Biochemist: Which surface does this minibinder cover on its target, invasion protein B from Stappiaceae?

The target is: MRLSLSLTAVLTIVFLQGTPIHAQQAEQGELWQTRCAGTSRSAEALTCEASQSLRVKESGQLLFKVDIIYPGNNAAPVFQMQAPLGFYLPGKVKLTIDGAQIGDMTISTCDQRGCYISAPATDAMIDAMKAGAQLQIDFAASASQRQKIDVPLTGFSRAIAAIQ

The 64-residue starting binder is: GIESKLIGNIFYARVEQKNPTIDKTKNYVRFFAEFIKEELGKDVLSYKVEYPGDVLYFRFTLEQ

Predicted structure:
């Protein structure tokens, strides 16, 4: 009875009759954003991610998306990257922080939007991302050329803490 | 505080919460699902949560 009265009073005070809550947008300027989702009222297993999207400055087109995914039900977390079509996939994707390679990559699938490349997100990888300044992604642009991009880790520790 | 509204079959909620954790998020999901069932007579089909700053934004899709 106390719990029911408190719940009813809170929600009644918060205006069932129409004062709208308009903003459900992430605050501007955060590099790493955290999201969770579930698919039923009884689901105790949330799927959560901390993600950063790297975009072409002029067009806003997505270039890469980097995720740490917690699939729920105590399943081990996954590092996932969405990359554009046209990379040389047999050339492997290498991840480094401060010169140290931090994981092996596997190709999961591709669709019209890009390829999804993944690795286990080990405790060592996550700890390195929390402590480091930049994650470097080294990939094969062709069979004979490699390229590297930098992903800032500012805000990663705060983003991941919400879902560990 | 807690703010909420219902627009069509979508129940929105905004909760101020410093230092959110997955367990706090699950507790809020359970709380809102129970509230929605008790007060609106509806089941939640799915939900999403976003974590900007010290705020949790919930979006619950309800049965029609």
């Amino acid at each position: 009875m106390r719990l029911s009265l408190s719940l009813t009073a809170v929600l009644t005070i918060v205006f069932l009759q129409g004062t709208p809550i308009h903003a459900q947008q992430a605050e501007q300027g955060e590099l790493w954003q955290t999201r969770c989702a579930g698919t039923s009222r009884s689901a105790e297993a949330l799927t959560c991610e901390a993600s950063q999207s790297l975009r072409v400055k002029e067009s806003g087109q997505l270039l890469f998306k980097v995720d740490i995914i917690y699939p729920g039900n105590n399943a081990a977390p996954v590092f996932q990257m969405q990359a554009p079509l046209g990379f040389y996939l047999p050339g492997k994707v290498k991840l480094t922080i401060d010169g140290a390679q931090i994981g092996d990559m596997t190709i999961s699938t591709c669709d019209q939007r890009g390829c999804y490349i993944s690795a286990p997100a080990t405790d060592a990888m996550i700890d390195a991302m929390k402590a480091g300044a930049q994650l470097q992604i080294d990939f094969a642009a062709s069979a004979s050329q490699r390229q590297k991009i930098d992903v800032p880790l500012t805000g990663f520790s705060r983003a991941i803490a919400a879902i560990q | 505080g807690i703010e909420s509204k219902l627009i069509g079959n979508i129940f929105y909620a905004r909760v101020e919460q410093k230092n959110p954790t997955i367990d706090k998020t699950k507790n809020y999901v359970r709380f809102f699902a129970e509230f929605i069932k008790e007060e609106l007579g509806k089941d939640v089909l799915s939900y999403k949560v976003e974590y900007p700053g010290d705020v949790l934004y919930f979006r619950f899709t309800l049965e029609q």

Structural biologist: Mainly a strand and the loop after it, from target Thr34 to Leu46, plus a helix near Ala162. The binder's third strand pairs with that strand, and its helix lies alongside. All structures and binding changes here are computed predictions, not laboratory measurements.

Biochemist: What happens with E3Y, P20L and D54W?

Structural biologist: Binder Glu3 rests against target Val14, Pro20 grazes Ala161 and Ala162, and Asp54 forms a salt bridge with Arg158. The mutant ranks far worse than the start. Leu20 settles against target Ala162, but Tyr3 only brushes Gln17 and Trp54 finds no lasting partner. Losing the charge pair may contribute.

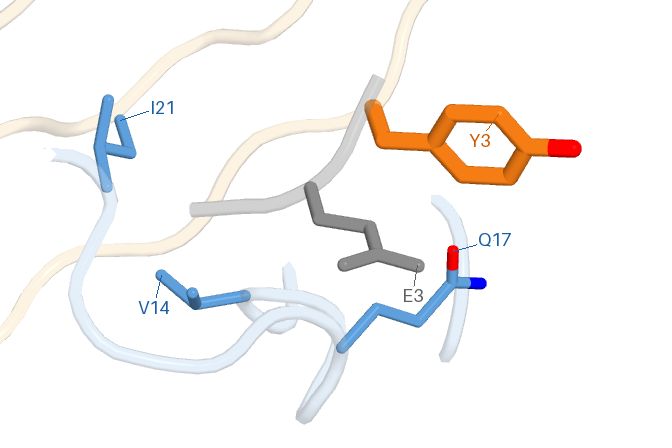
E3Y, with the old side chain gray, the new one orange, and target Val14, Gln17 and Ile21 blue. Here and below, any dashes link polar atoms that lie close in one sampled model; the description keeps to bonds found in a majority of the models.

Biochemist: And F11M with Y51I?

Structural biologist: Binder Phe11 is off the interface. Tyr51, just past the third strand, hydrogen-bonds backbone to backbone with target Thr34 and lies against Thr34 through Cys36 and Ala162. This mutant is predicted to bind more tightly and becomes the working design. Ile51 keeps only Thr34, but the binder shifts and its Tyr47 engages target Thr39. The smaller side chain may allow better seating, though neither swap is isolated.

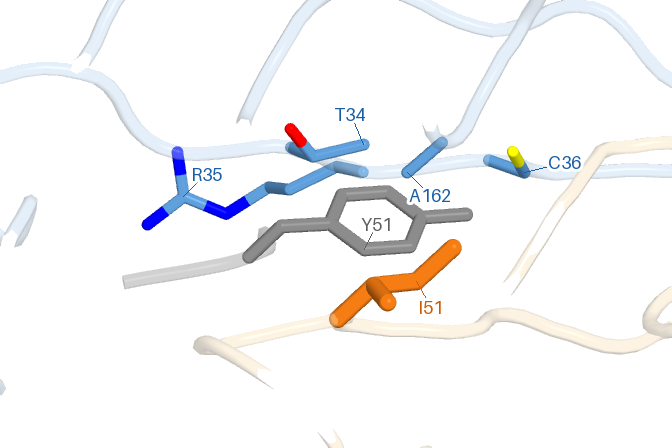
Y51I beside target Thr34, Arg35, Cys36 and Ala162.

Biochemist: How about K26Y and L45Y?

Structural biologist: The binder's helical Lys26 pairs with target Glu44 and touches Ala43 and Leu46, while Leu45 makes a backbone hydrogen bond to target Ser40. The modelled interaction gets much weaker. No reliable arrangement emerges, so contacts cannot explain why, although tyrosine cannot supply lysine's charge.

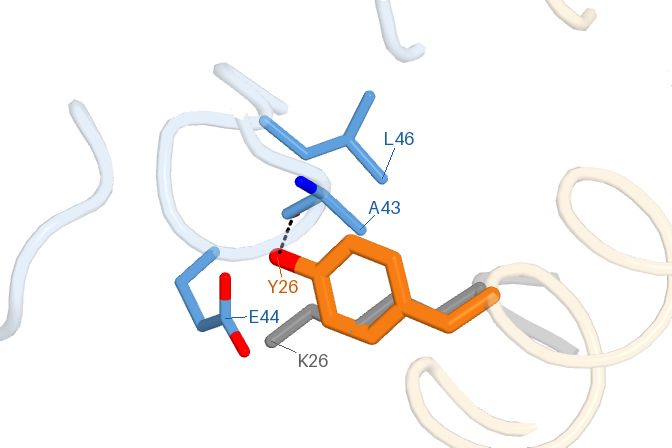
K26Y near target Ala43, Glu44 and Leu46.

Biochemist: What do I22R, E34D and L40Y do?

Structural biologist: All sit in the binder's helix, but only Ile22 engages the target, at Leu46, Ile163 and the Ala162 backbone. The mutant outperforms the working design in silico, and all three swaps carry forward. Arg22 keeps the latter two partners, reaches target Cys48 and Tyr70, and hydrogen-bonds to the Pro71 backbone. Asp34 pairs with target Arg41, while Tyr40 stays clear. Either new polar link could help.

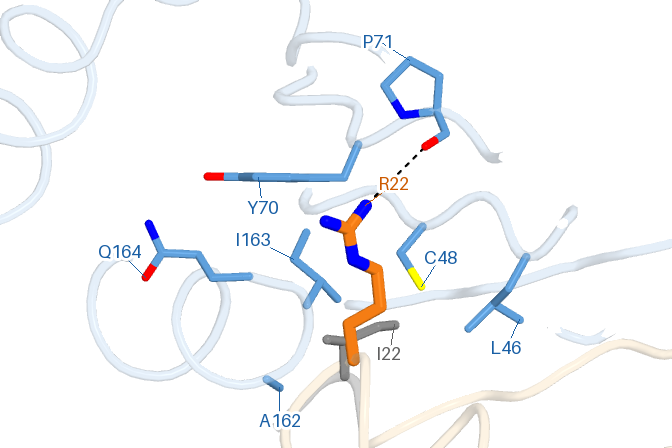
I22R among target Cys48, Tyr70, Pro71 and Ile163.

Biochemist: What about V49W with Y57F?

Structural biologist: Binder Val49 nestles against target Cys36, their backbones hydrogen-bonded, and Tyr57 touches target Val14. Predicted binding is far weaker, and the binder cannot be placed with confidence. Tryptophan may be too bulky for the paired strands.

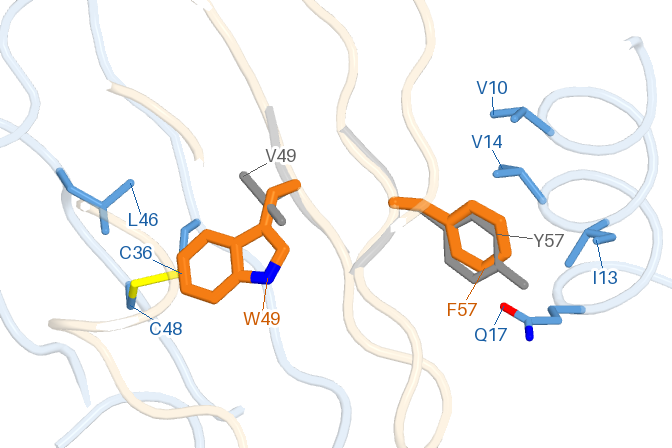
V49W and Y57F overlaid on the earlier pose, near target Val14, Cys36 and Leu46.

Biochemist: And V29L, K37Q and Y47T?

Structural biologist: Binder Val29 touches target Ala43, and Lys37 has no stable partner. Tyr47 covers target Ala37, Gly38 and Leu46, hydrogen-bonding to the Gly38 and Ser42 backbones. This one underperforms badly in silico. Leu29 adds target Leu46, but Thr47 retains only the Gly38 backbone bond, suggesting that strand pairing cannot replace the ring's packing.

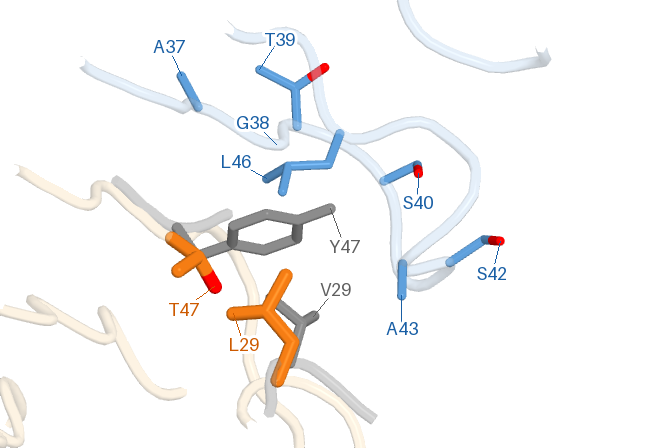
Y47T and V29L with target Ala37, Gly38, Ala43 and Leu46.

Biochemist: How does Y47M fare with D54K?

Structural biologist: These replace that same binder ring and the aspartate paired with target Arg158. The mutant ranks worse. Met47 still touches target Gly38 and Leu46 but loses Ala37 and Ser42, and Lys54 holds nothing. Both reduced packing and a positive charge near arginine are plausible costs.

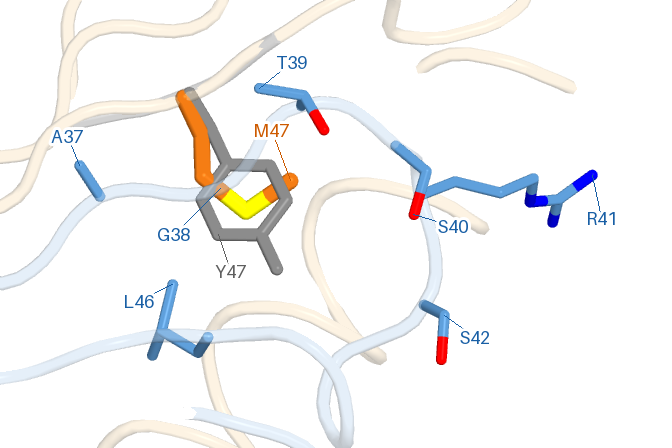
Y47M beside target Ala37, Gly38, Ser42 and Leu46.

Biochemist: What of R14Y and V49D?

Structural biologist: Binder Arg14 makes no lasting contact, while Val49 sits against target Cys36. The modelled interaction weakens sharply, leaving no trustworthy pose. Burying a carboxylate at the strand junction is probably unfavorable.

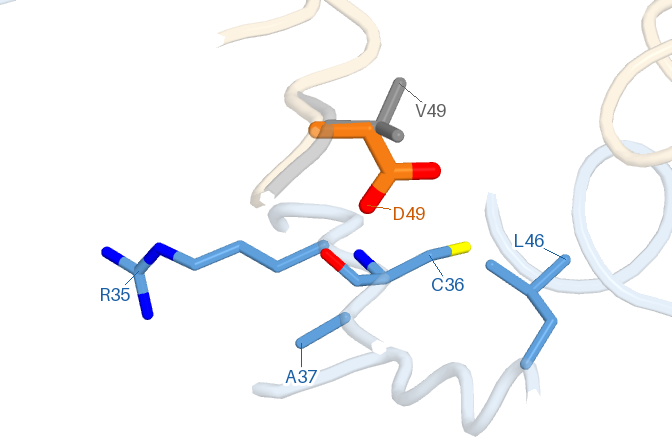
V49D overlaid on the earlier pose, near target Cys36 and Leu46.

Biochemist: And K5T, K26Y and D54Y?

Structural biologist: Binder Lys5 skims target Ser4, while Lys26 and Asp54 pair with target Glu44 and Arg158. The mutant is predicted to bind more weakly. Thr5 is disengaged, Tyr26 keeps only target Leu46, and Tyr54 hardly reaches Arg158. The lost salt bridges may be responsible.

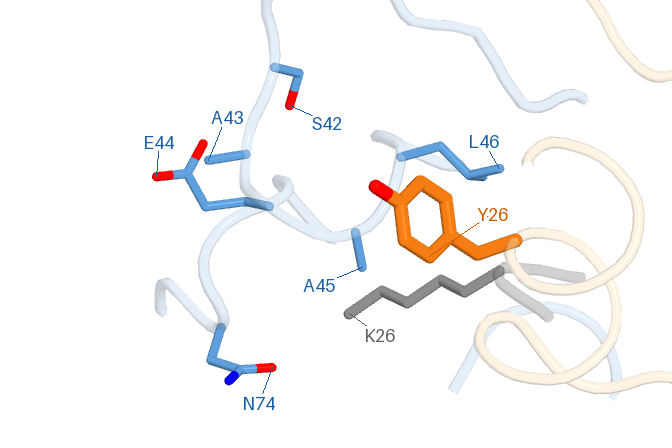
K26Y with target Ala43, Glu44, Leu46 and Asn74.

Biochemist: What comes of S4A and R22K?

Structural biologist: Binder Ser4 has no regular partner, and Arg22 lies among target Cys48, Tyr70 and Ile163. The pair underperforms in silico. Yet Lys22 hydrogen-bonds to the target backbone at Leu46, Tyr70 and Pro71, so the contacts offer no clear explanation. Arginine's broad, flat tip may fit better.

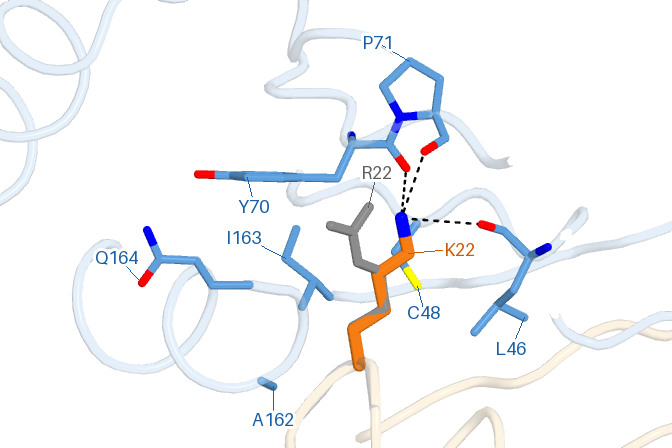
R22K among target Leu46, Cys48, Tyr70 and Pro71.

Biochemist: How about E3D with A33L?

Structural biologist: Binder Glu3 now just grazes target Ala9, and Ala33 rests against target Arg41. The ranking is about level, so the working design stays. Neither new residue keeps a contact, and binder Asp34 loses its bridge to Arg41, which therefore seems dispensable.

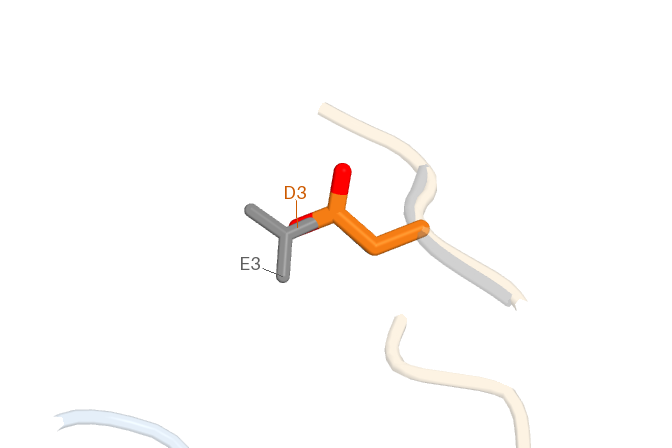
E3D, with the old binder overlaid on the new pose and no target residue near enough to draw.

Biochemist: And K37L with V49I?

Structural biologist: Lys37, in the binder's helix, is unengaged, and Val49 adjoins target Cys36. The modelled interaction gets stronger, making this the working design. Ile49 preserves the packing and backbone bond, while Leu37 brushes target Arg41. Isoleucine keeps valine's strand-friendly branching and may fill the space better, but either swap could be responsible.

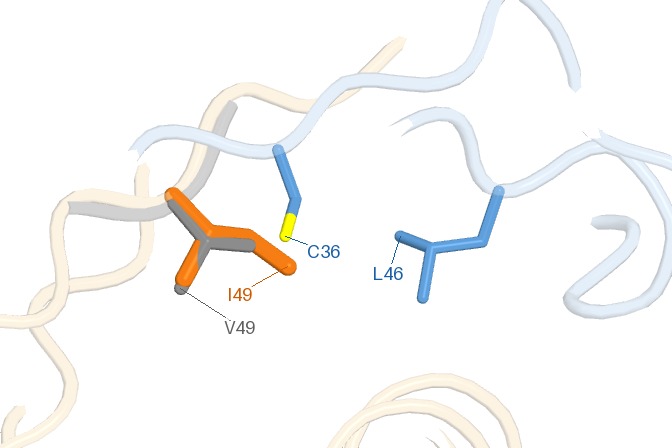
V49I near target Cys36 and Leu46, with the old binder overlaid on the new pose.

Biochemist: What do I7L and L45A do?

Structural biologist: Binder Ile7 is outside the interface, and Leu45 meets target Ser40 through its backbone. Predicted binding hardly changes, and neither swap is kept. Ala45 makes the same bond, which presumably needs no large side chain.

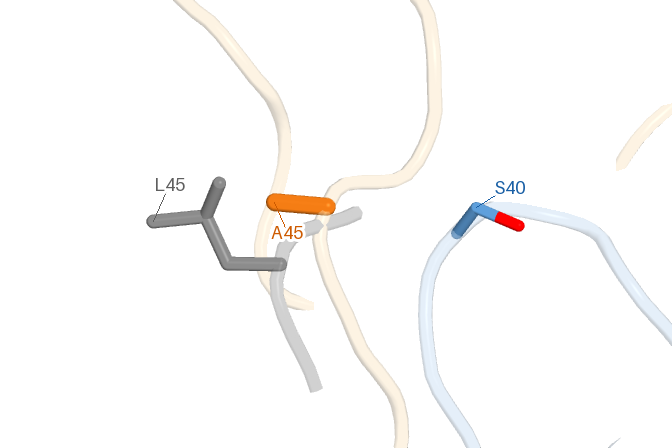
L45A beside target Ser40.

Biochemist: What about S46T and Y47W?

Structural biologist: Binder Ser46 skims target Gly38 through Ser40, next to where Tyr47 packs and bonds to the target's Ser42 backbone. The mutant ranks worse. Thr46 meets target Thr39, and Trp47 spreads from Ala37 through Ser42 but lacks that bond, while binder Val44 loses hold of target Arg41. The larger ring may crowd the loop.

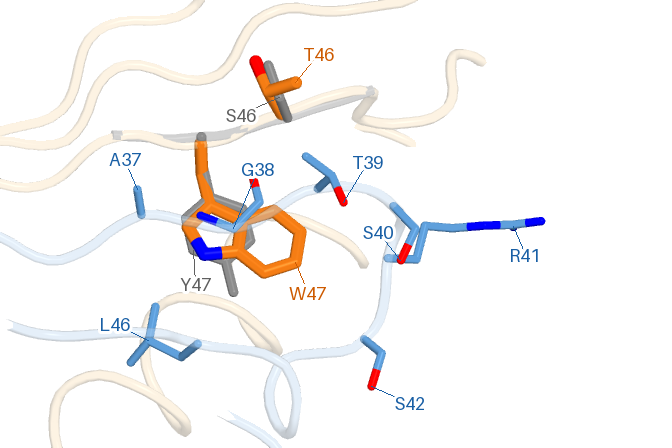
Y47W and S46T along target Ala37 through Ser42, with the old binder overlaid on the new pose.

Biochemist: And E3K, R30Q and E50D?

Structural biologist: Binder Glu3 is now free, Arg30 pairs with target Glu44, and Glu50 lightly touches target His22, Thr34 and Arg35. The mutant roughly ties in silico and is set aside. Lys3 stays free, Asp50 stays marginal, and Gln30 gives up the salt bridge, perhaps tolerably because binder Lys26 also pairs with Glu44.

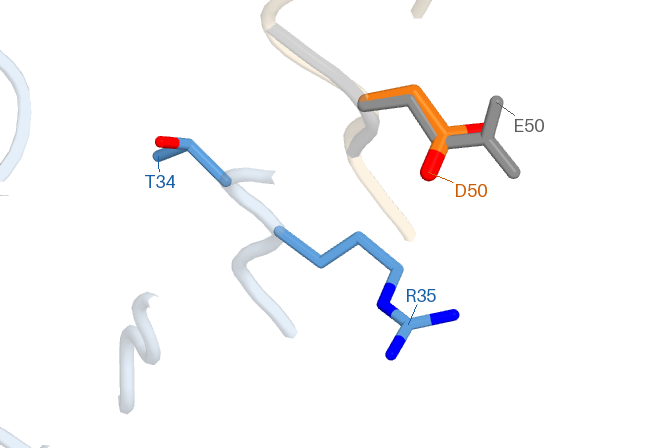
E50D near target Thr34 and Arg35, with the old binder overlaid on the new pose.

Biochemist: How do Y12E, I49R and R59W fare?

Structural biologist: Of these binder residues, only Ile49 has a steady partner, target Cys36. The mutant is predicted to bind far more weakly. Arg49 adds hydrogen bonds to target Thr34 and Ala162, and Glu12 and Trp59 reach target Ile21 and Gln25, but binder Ile51 comes away from Thr34. A long, charged side chain may disrupt that end of the pairing.

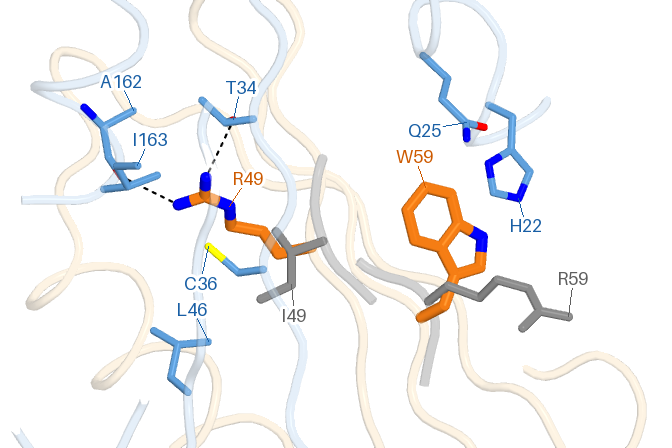
I49R and R59W with target Gln25, Thr34, Cys36 and Ala162.

Biochemist: What happens with I7F, R14E and Y57N?

Structural biologist: None of these binder positions consistently touches the target in the working design. The modelled interaction stays much the same, and the swaps are dropped. The replacements also stay clear, which probably explains the tolerance.

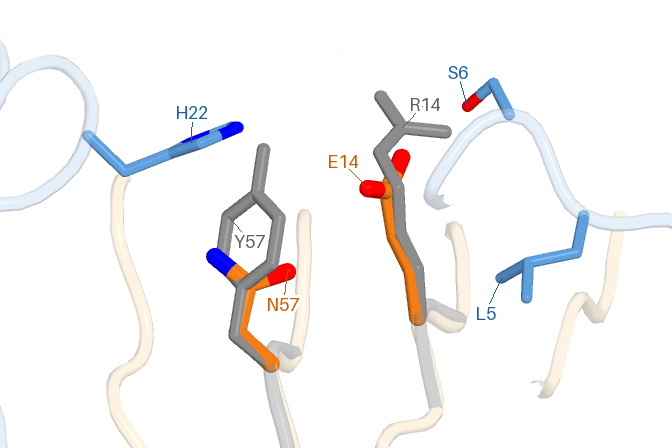
R14E and Y57N with target Leu5, Ser6 and His22, the old binder overlaid on the new pose.

Biochemist: And Y12S with S46L?

Structural biologist: Binder Tyr12 lacks a stable contact, and Ser46 brushes target Gly38 through Ser40. The mutant ranks about the same and is not kept. Ser12 stays clear and Leu46 merely skims the same stretch, so extra bulk seems to add little.

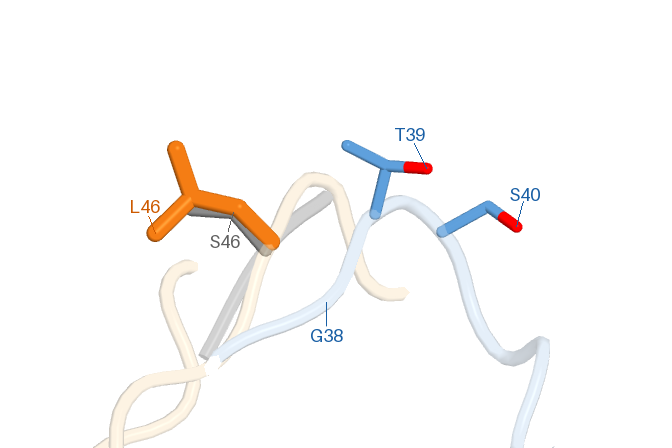
S46L beside target Gly38, Thr39 and Ser40.

Biochemist: Which design ranks best overall?

Structural biologist: The one carrying F11M, I22R, E34D, K37L, L40Y, V49I and Y51I. It ranks far better than the start, with a confidently predicted interface.

Its sequence is: GIESKLIGNIMYARVEQKNPTRDKTKNYVRFFADFILEEYGKDVLSYKIEIPGDVLYFRFTLEQ

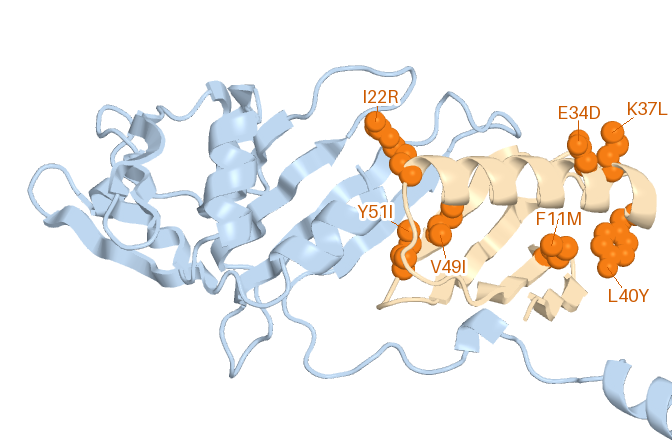
The final complex, with the target pale blue, the binder pale orange, and side chains that differ from the start as orange spheres.

Biochemist: So what does this target want from a binder?

Structural biologist: The predictions favor backbone pairing from binder positions 45, 47, 49 and 51 to target Ser40, Gly38, Cys36 and Thr34. Tyrosine suits 47, combining packing with a hydrogen bond, while compact, branched hydrophobic residues suit 49 and 51. On the binder's helix, they favor arginine at 22, reaching target Tyr70 and Ile163, and lysine at 26, beside target Glu44 and Leu46. Aspartate is the safer choice at binder position 54, since every mutant replacing it ranks lower.

Because the swaps come in groups, these preferences are inferences. The predictions argue against charge or great bulk at 49, threonine, methionine or tryptophan at 47, and added contacts that come at the expense of strand pairing.